The target is a bacterial Ig-like domain-containing protein from Pseudomonas.

Target sequence: MVTSQGDDNMATSTQELKAPKIDEPSEGARVENQVRFKGAGVPGATVQITKVEDQHLVLTTLVLADGTWAGTANENLEGLITVSAFQTLNQNTSPASPHRKFTVK

Starting antibody Fv, with the heavy chain (HC) and light chain (LC) each numbered sequentially: VH: EVQLVESGGGLVQPGGSLRLSCAASGLTLSKYAMSWVRQAPGKGLEWVSVFLTSGATVNADSVKGRFTISRDNSKNTLYLQMNSLRAEDTAVYYCARLSYSPTGGVWGQGTTVTVSS VL: DIQMTQSPSSLSASVGDRVTITCRASQSIGTYLNWYQQKPGKAPKLLIYAANKLASGVPSRFSGSGSGTDFTLTISSLQPEDFAIYYCQEMSSKYHKVTFGPGTKVDIK

Every structure here is predicted, and every binding outcome is computed from those structures rather than measured.

The first step makes HC L98F in CDR-H3, and predicted affinity increases. Leucine only grazes target Q55, while the larger ring brushes target E53, D54 and Q55. The pose shifts, bringing HC R97 against target D54 as LC M91 and LC K94 lose their packing with target Q55 and A96, respectively. The benefit may come from this repositioning. The variant becomes the parent, the design on which further changes are made.

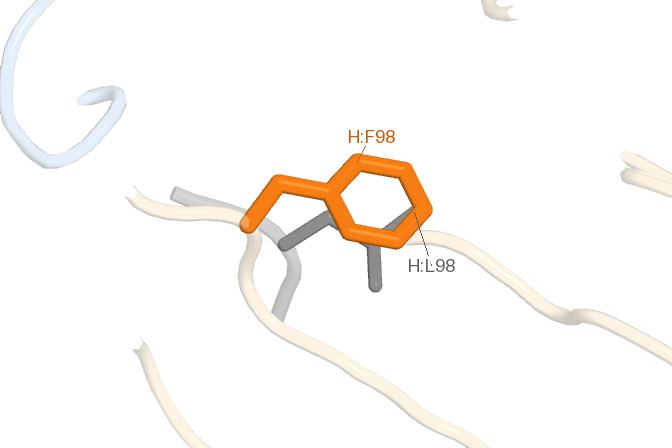
HC L98F, with no target residue near enough to draw; close-ups show old side chains in gray, new ones in orange and target residues in blue. Only one of the repeated predictions is pictured each time, with dashes for its possible hydrogen bonds; some don't hold up in repeat predictions, and the text doesn't count them.

Next come HC S54H in CDR-H2 and LC H96G in CDR-L3. Predicted affinity is far lower. In the parent, the serine's backbone hydrogen-bonds to target Q48, and both replaced residues rest against target F86. The variant has no reliable pose, but crowding one side of that ring while emptying another could be costly.

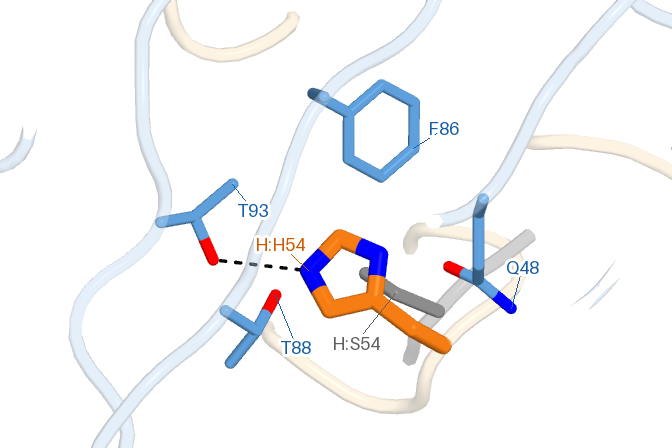
HC S54H with target Q48, F86, T88 and T93.

Pairing HC Y32F in CDR-H1 with HC L52D in CDR-H2 sharply decreases predicted affinity. The tyrosine lies against target D54 and H56, and the leucine against target F86. No dependable pose emerges. Placing a charge beside a hydrophobic ring is a plausible problem, though the lost tyrosine hydroxyl may matter too.

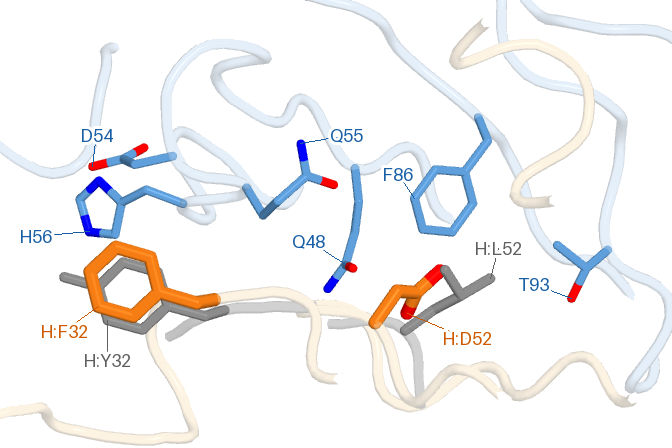
HC Y32F and HC L52D laid onto the parent's pose, near target D54, H56 and F86.

With HC K31N in CDR-H1, plus LC S92N and LC K94E in CDR-L3, predicted affinity is much lower. HC N31 and LC E94 keep the backbone hydrogen bonds to target L57 and A96, respectively, while LC position 92 loses its faint touch on target H99. Elsewhere, HC A33 loses its backbone bond to target Q55, and HC R97 its packing against target D54. Making the binder more negative may suit this acid-bearing surface poorly.

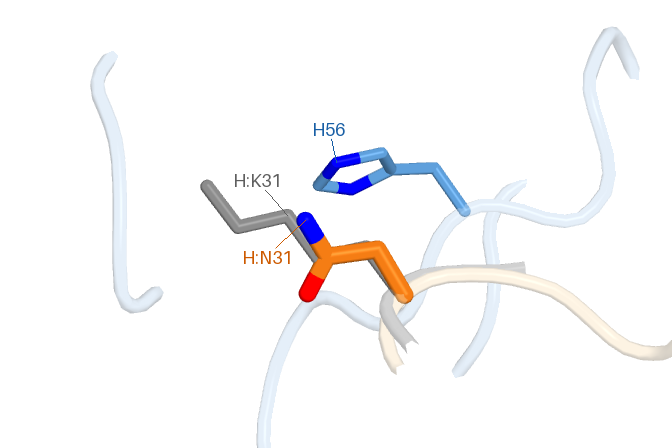
HC K31N beside target H56.

The next step combines the reversion HC F98L with HC Y100K, both in CDR-H3, and predicted affinity decreases steeply. The parent's tyrosine covers target V52 and E53 and bonds to the latter backbone to backbone. The variant cannot be placed with confidence. It undoes an earlier gain, so the lysine's share of the loss is unclear.

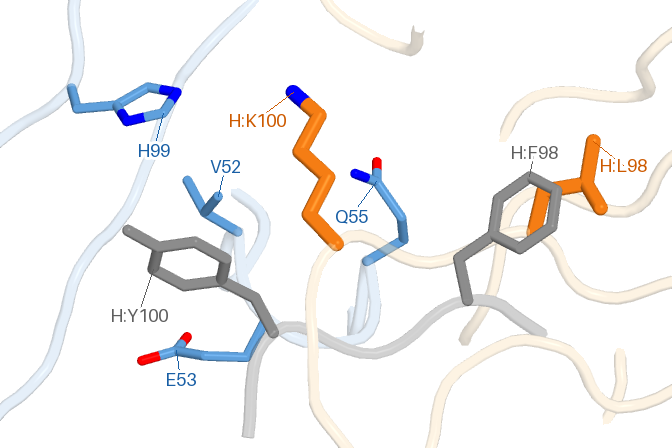
HC Y100K and HC F98L with target V52, E53, Q55 and H99.

HC T53P, alone in CDR-H2, leaves predicted affinity far lower. Threonine hydrogen-bonds to target Q48 and nestles against target T50 and L57, using both its hydroxyl and its nonpolar surface. Proline has no hydroxyl and restricts the backbone, and either could explain why no convincing pose forms.

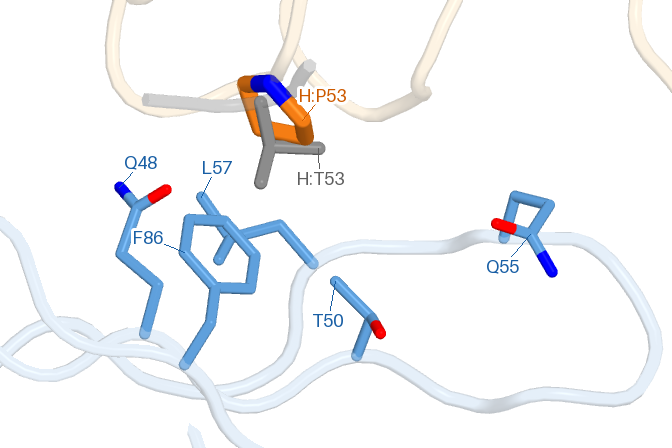
HC T53P among target Q48, T50 and L57.

HC Y100T in CDR-H3 arrives together with LC H96F in CDR-L3, and predicted affinity increases greatly. Threonine gives up the tyrosine's packing but keeps the backbone bond to target E53. Phenylalanine trades histidine's hydrogen bond to the target S94 backbone for contact with target P95, while staying against target F86 and A96. LC K94 also regains its packing with target A96. A nonpolar ring seems suited to this patch, but either change could drive the gain. Both enter the parent.

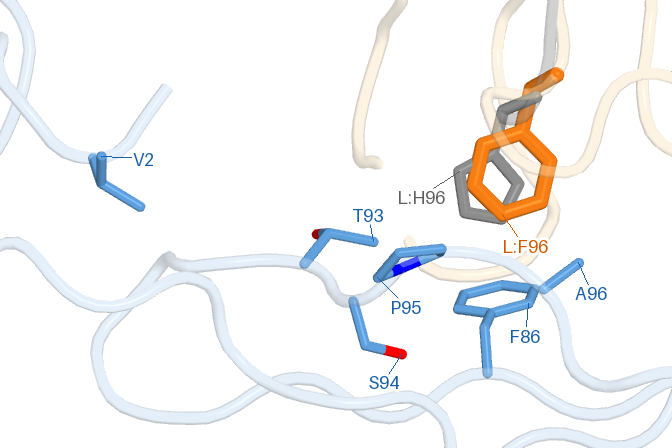
LC H96F with target F86, S94, P95 and A96.

Three loops change at once with HC A56V in CDR-H2, HC S99D in CDR-H3 and LC Y32F in CDR-L1. Predicted affinity is far lower. In the parent, the alanine touches target T93, the serine hydrogen-bonds to the target E53 backbone, and the tyrosine to target H99. The new pose is uncertain, although aspartate could well be repelled by target E53 and D54.

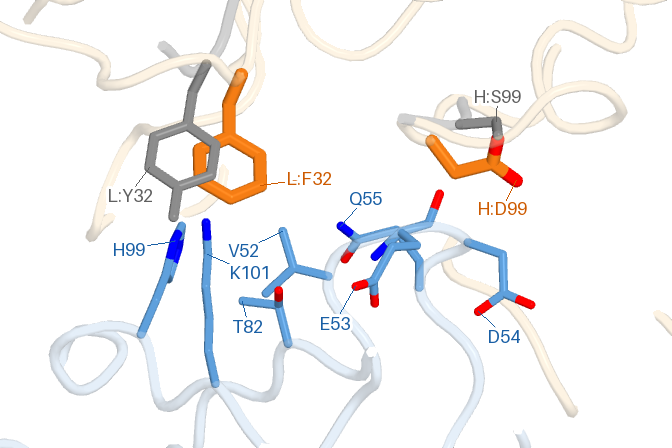
LC Y32F and HC S99D near target E53, D54 and H99.

After HC A33N in CDR-H1, predicted affinity is lower. Asparagine keeps alanine's backbone bond to target Q55 and adds a side-chain hydrogen bond to the same residue, so the contacts do not explain the decline. Perhaps the new bond fails to repay the cost of stripping water from an amide.

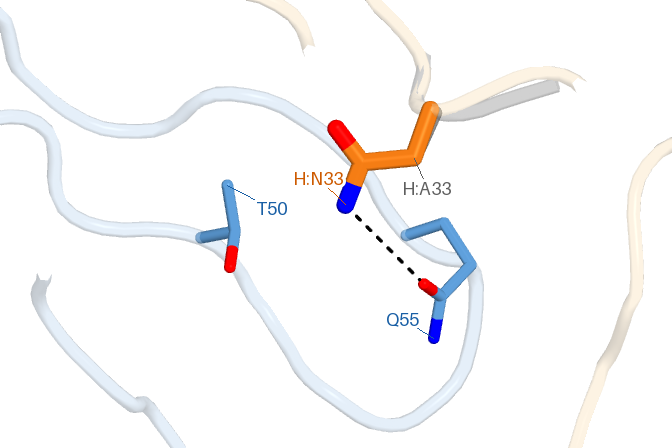
HC A33N beside target T50 and Q55.

LC K94R in CDR-L3 leaves predicted affinity about the same. Arginine preserves the positive charge, the contact with target P95 and the backbone bond to target A96, losing only the packing against that alanine. The parent keeps its lysine.

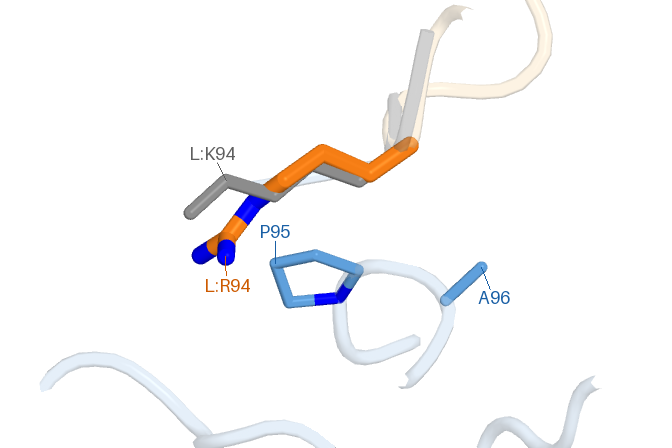
LC K94R with target P95 and A96.

When HC Y32S in CDR-H1 joins LC Y95K in CDR-L3, predicted affinity decreases sharply. The HC ring normally leans on target D54 and H56, and the LC ring on target P95. Neither replacement offers a broad, flat face, which may be why the complex has no well-defined pose.

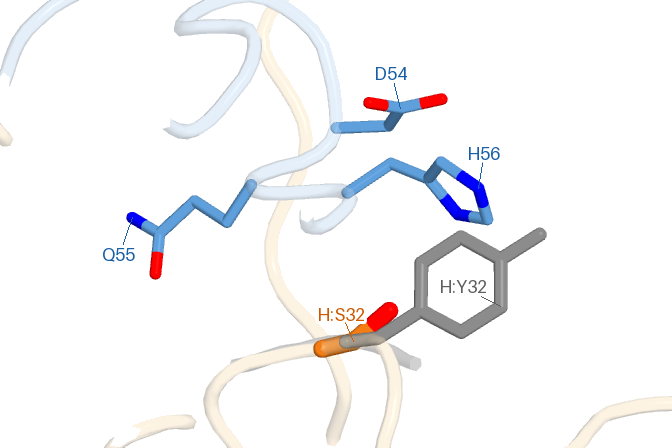
HC Y32S with target D54, Q55 and H56.

The following step changes CDR1 in both chains, with HC Y32R and LC Y32S. Predicted affinity is much lower. Arginine touches and hydrogen-bonds to target H56 but leaves target D54, while serine loses the hydrogen bond to target H99 and only skims it. The pose shifts, breaking bonds to the target backbone at E53, Q55 and L57. New bonds, including those from HC T100 to target D54, apparently do not compensate.

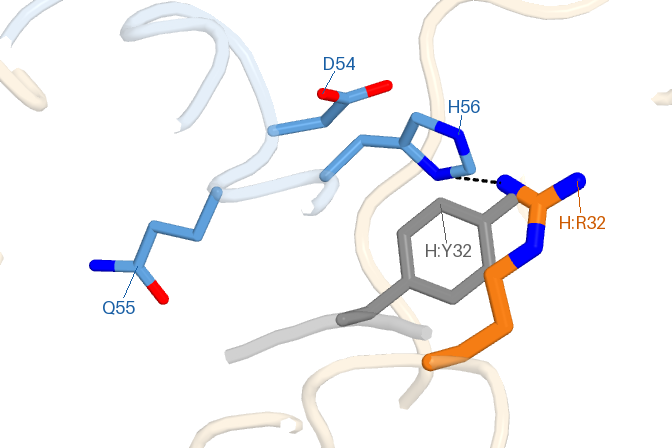
HC Y32R near target D54, Q55 and H56.

For HC K31W in CDR-H1 with LC K94Y in CDR-L3, predicted affinity is far below the parent's. The HC lysine lies along target H56 and the LC lysine along target P95 and A96, each also bonding through its backbone. Bulky rings might disturb these close approaches, but there is no trustworthy pose to check.

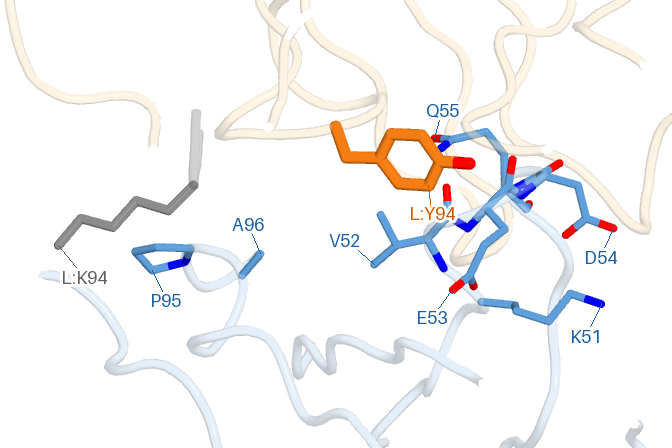
LC K94Y laid onto the parent's pose, with target residues including P95 and A96.

HC T103S in CDR-H3, LC Y32L in CDR-L1 and LC M91Y in CDR-L3 go in together, and predicted affinity is higher. Leucine stays against target H99 without tyrosine's hydrogen bond. LC position 91 loses its glancing contact with target Q55, and HC position 103 has no lasting contact before or after. HC R97 now presses against target Q55, so the benefit may be indirect. All three changes pass into the parent.

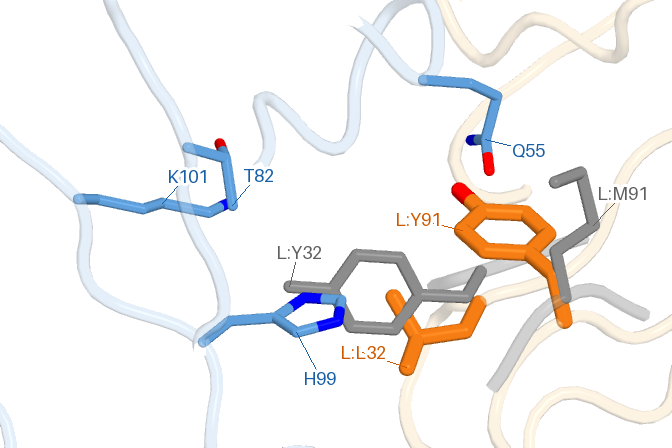
LC Y32L and LC M91Y with target Q55, T82, H99 and K101.

With the CDR-L3 reversion LC F96H, predicted affinity is essentially unchanged. Histidine recovers its bond to the target S94 backbone and gives up target P95. Meanwhile, HC T100 gains a bond to the target V52 backbone, and LC K94 loses packing with target A96. Either ring seems to serve here, which cautions against crediting phenylalanine alone for the earlier jump. The parent retains LC F96.

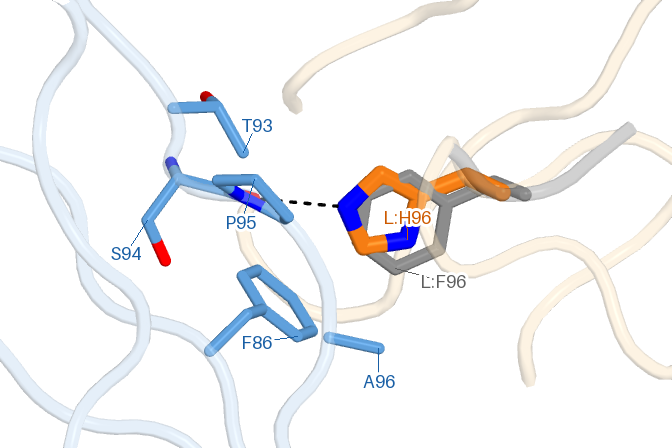
LC F96H with target F86, S94, P95 and A96.

HC Y32E, by itself in CDR-H1, greatly decreases predicted affinity. Where tyrosine sits against target D54 and H56, glutamate finds no stable contact. The pose shifts, and neighboring HC K31 and HC A33 lose their backbone bonds to target L57 and Q55. The missing ring is a likely cause, possibly compounded by repulsion from target D54.

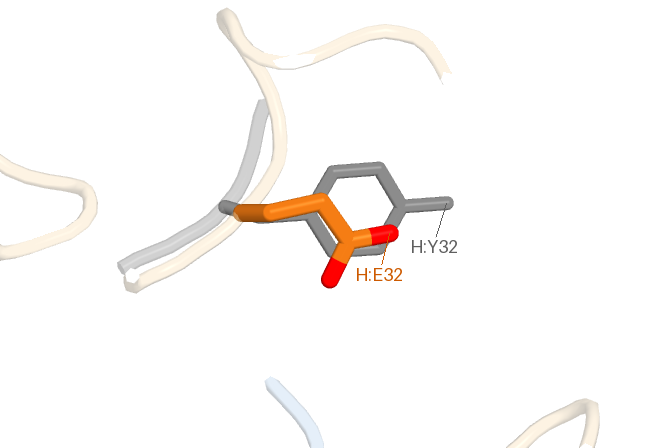
HC Y32E, with the parent laid onto the new pose and no target residue near enough to draw.

At the same position, HC Y32L makes predicted affinity far lower. Leucine scarcely reaches target H56, and the same flanking backbone bonds disappear, despite new contacts such as HC F98 with target Q55. Since leucine is uncharged, repulsion cannot be the whole story at this site. Tyrosine's shape probably helps seat the loop.

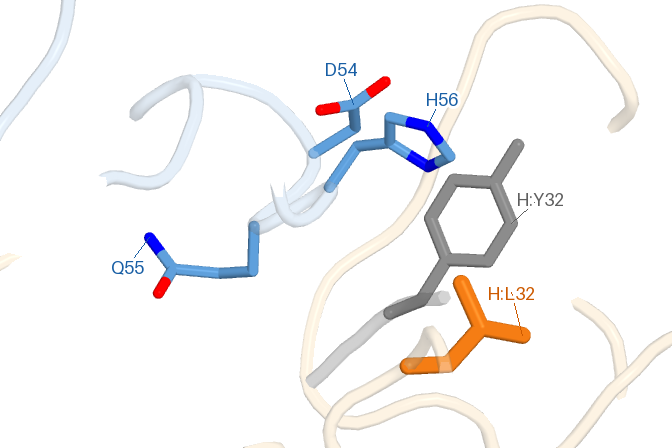
HC Y32L with target D54, Q55 and H56.

Combining HC Y32L with HC A56Q in CDR-H2 and HC F98R in CDR-H3 brings a large decrease in predicted affinity. The antibody adopts a different pose. Leucine leaves target D54 and H56 to graze target E75, glutamine loses alanine's slight contact with target T93, and arginine brushes target L57 and N74, away from the phenylalanine's site. HC Y32L is already damaging alone, so the other changes are hard to judge.

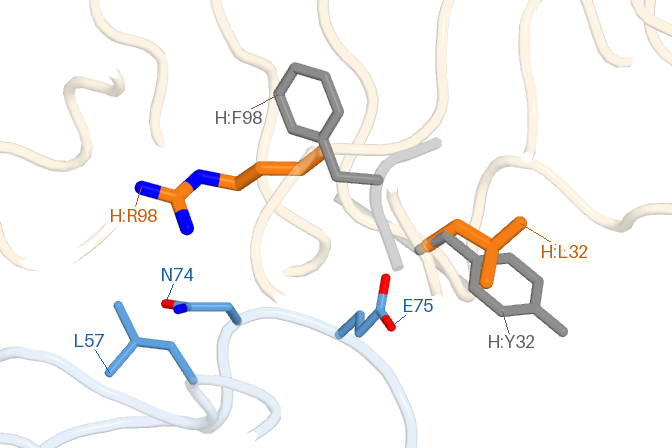
HC Y32L and HC F98R near target L57, N74 and E75, with the parent laid onto the new pose.

The best design carries HC L98F, Y100T and T103S with LC Y32L, M91Y and H96F. Its predicted affinity is far higher than the starting antibody's, and its interface is modelled with confidence.

Final sequence: VH: EVQLVESGGGLVQPGGSLRLSCAASGLTLSKYAMSWVRQAPGKGLEWVSVFLTSGATVNADSVKGRFTISRDNSKNTLYLQMNSLRAEDTAVYYCARFSTSPSGGVWGQGTTVTVSS VL: DIQMTQSPSSLSASVGDRVTITCRASQSIGTLLNWYQQKPGKAPKLLIYAANKLASGVPSRFSGSGSGTDFTLTISSLQPEDFAIYYCQEYSSKYFKVTFGPGTKVDIK

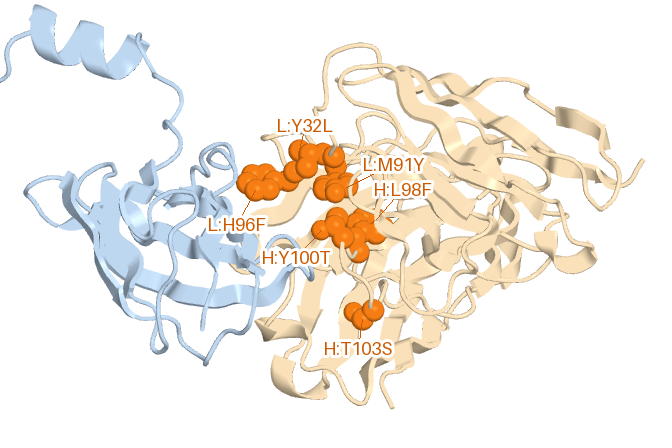
The whole final complex, with the target in pale blue, the binder in pale orange and side chains that differ from the start as orange spheres.

The predictions favor a binder that hydrogen-bonds to the target's backbone: HC K31 to target L57, HC A33 to target Q55, HC R97 to target D54, HC S99 and T100 to target E53, and LC K94 to target A96. Tyrosine at HC 32 appears to support the CDR-H1 bonds, with a small alanine preferred next door. Threonine at HC 53 suits the mixed polar and nonpolar site at target Q48, T50 and L57. HC K31 also forms a salt bridge with target E75 in the final model.

Around target F86, P95 and A96, the favored designs present leucine at HC 52, tyrosine at LC 95, and phenylalanine or histidine at LC 96. Lysine and arginine both serve at LC 94. Phenylalanine is preferred to leucine at HC 98, while threonine at HC 100 and leucine at LC 32 fare well alongside their companion changes.

The predictions argue against replacing HC Y32 or putting proline at HC 53 and, less directly, against adding acidic residues near target E53, D54 or F86. An extra side-chain hydrogen bond does not guarantee higher predicted affinity, and keeping the backbone pairing intact appears to matter more.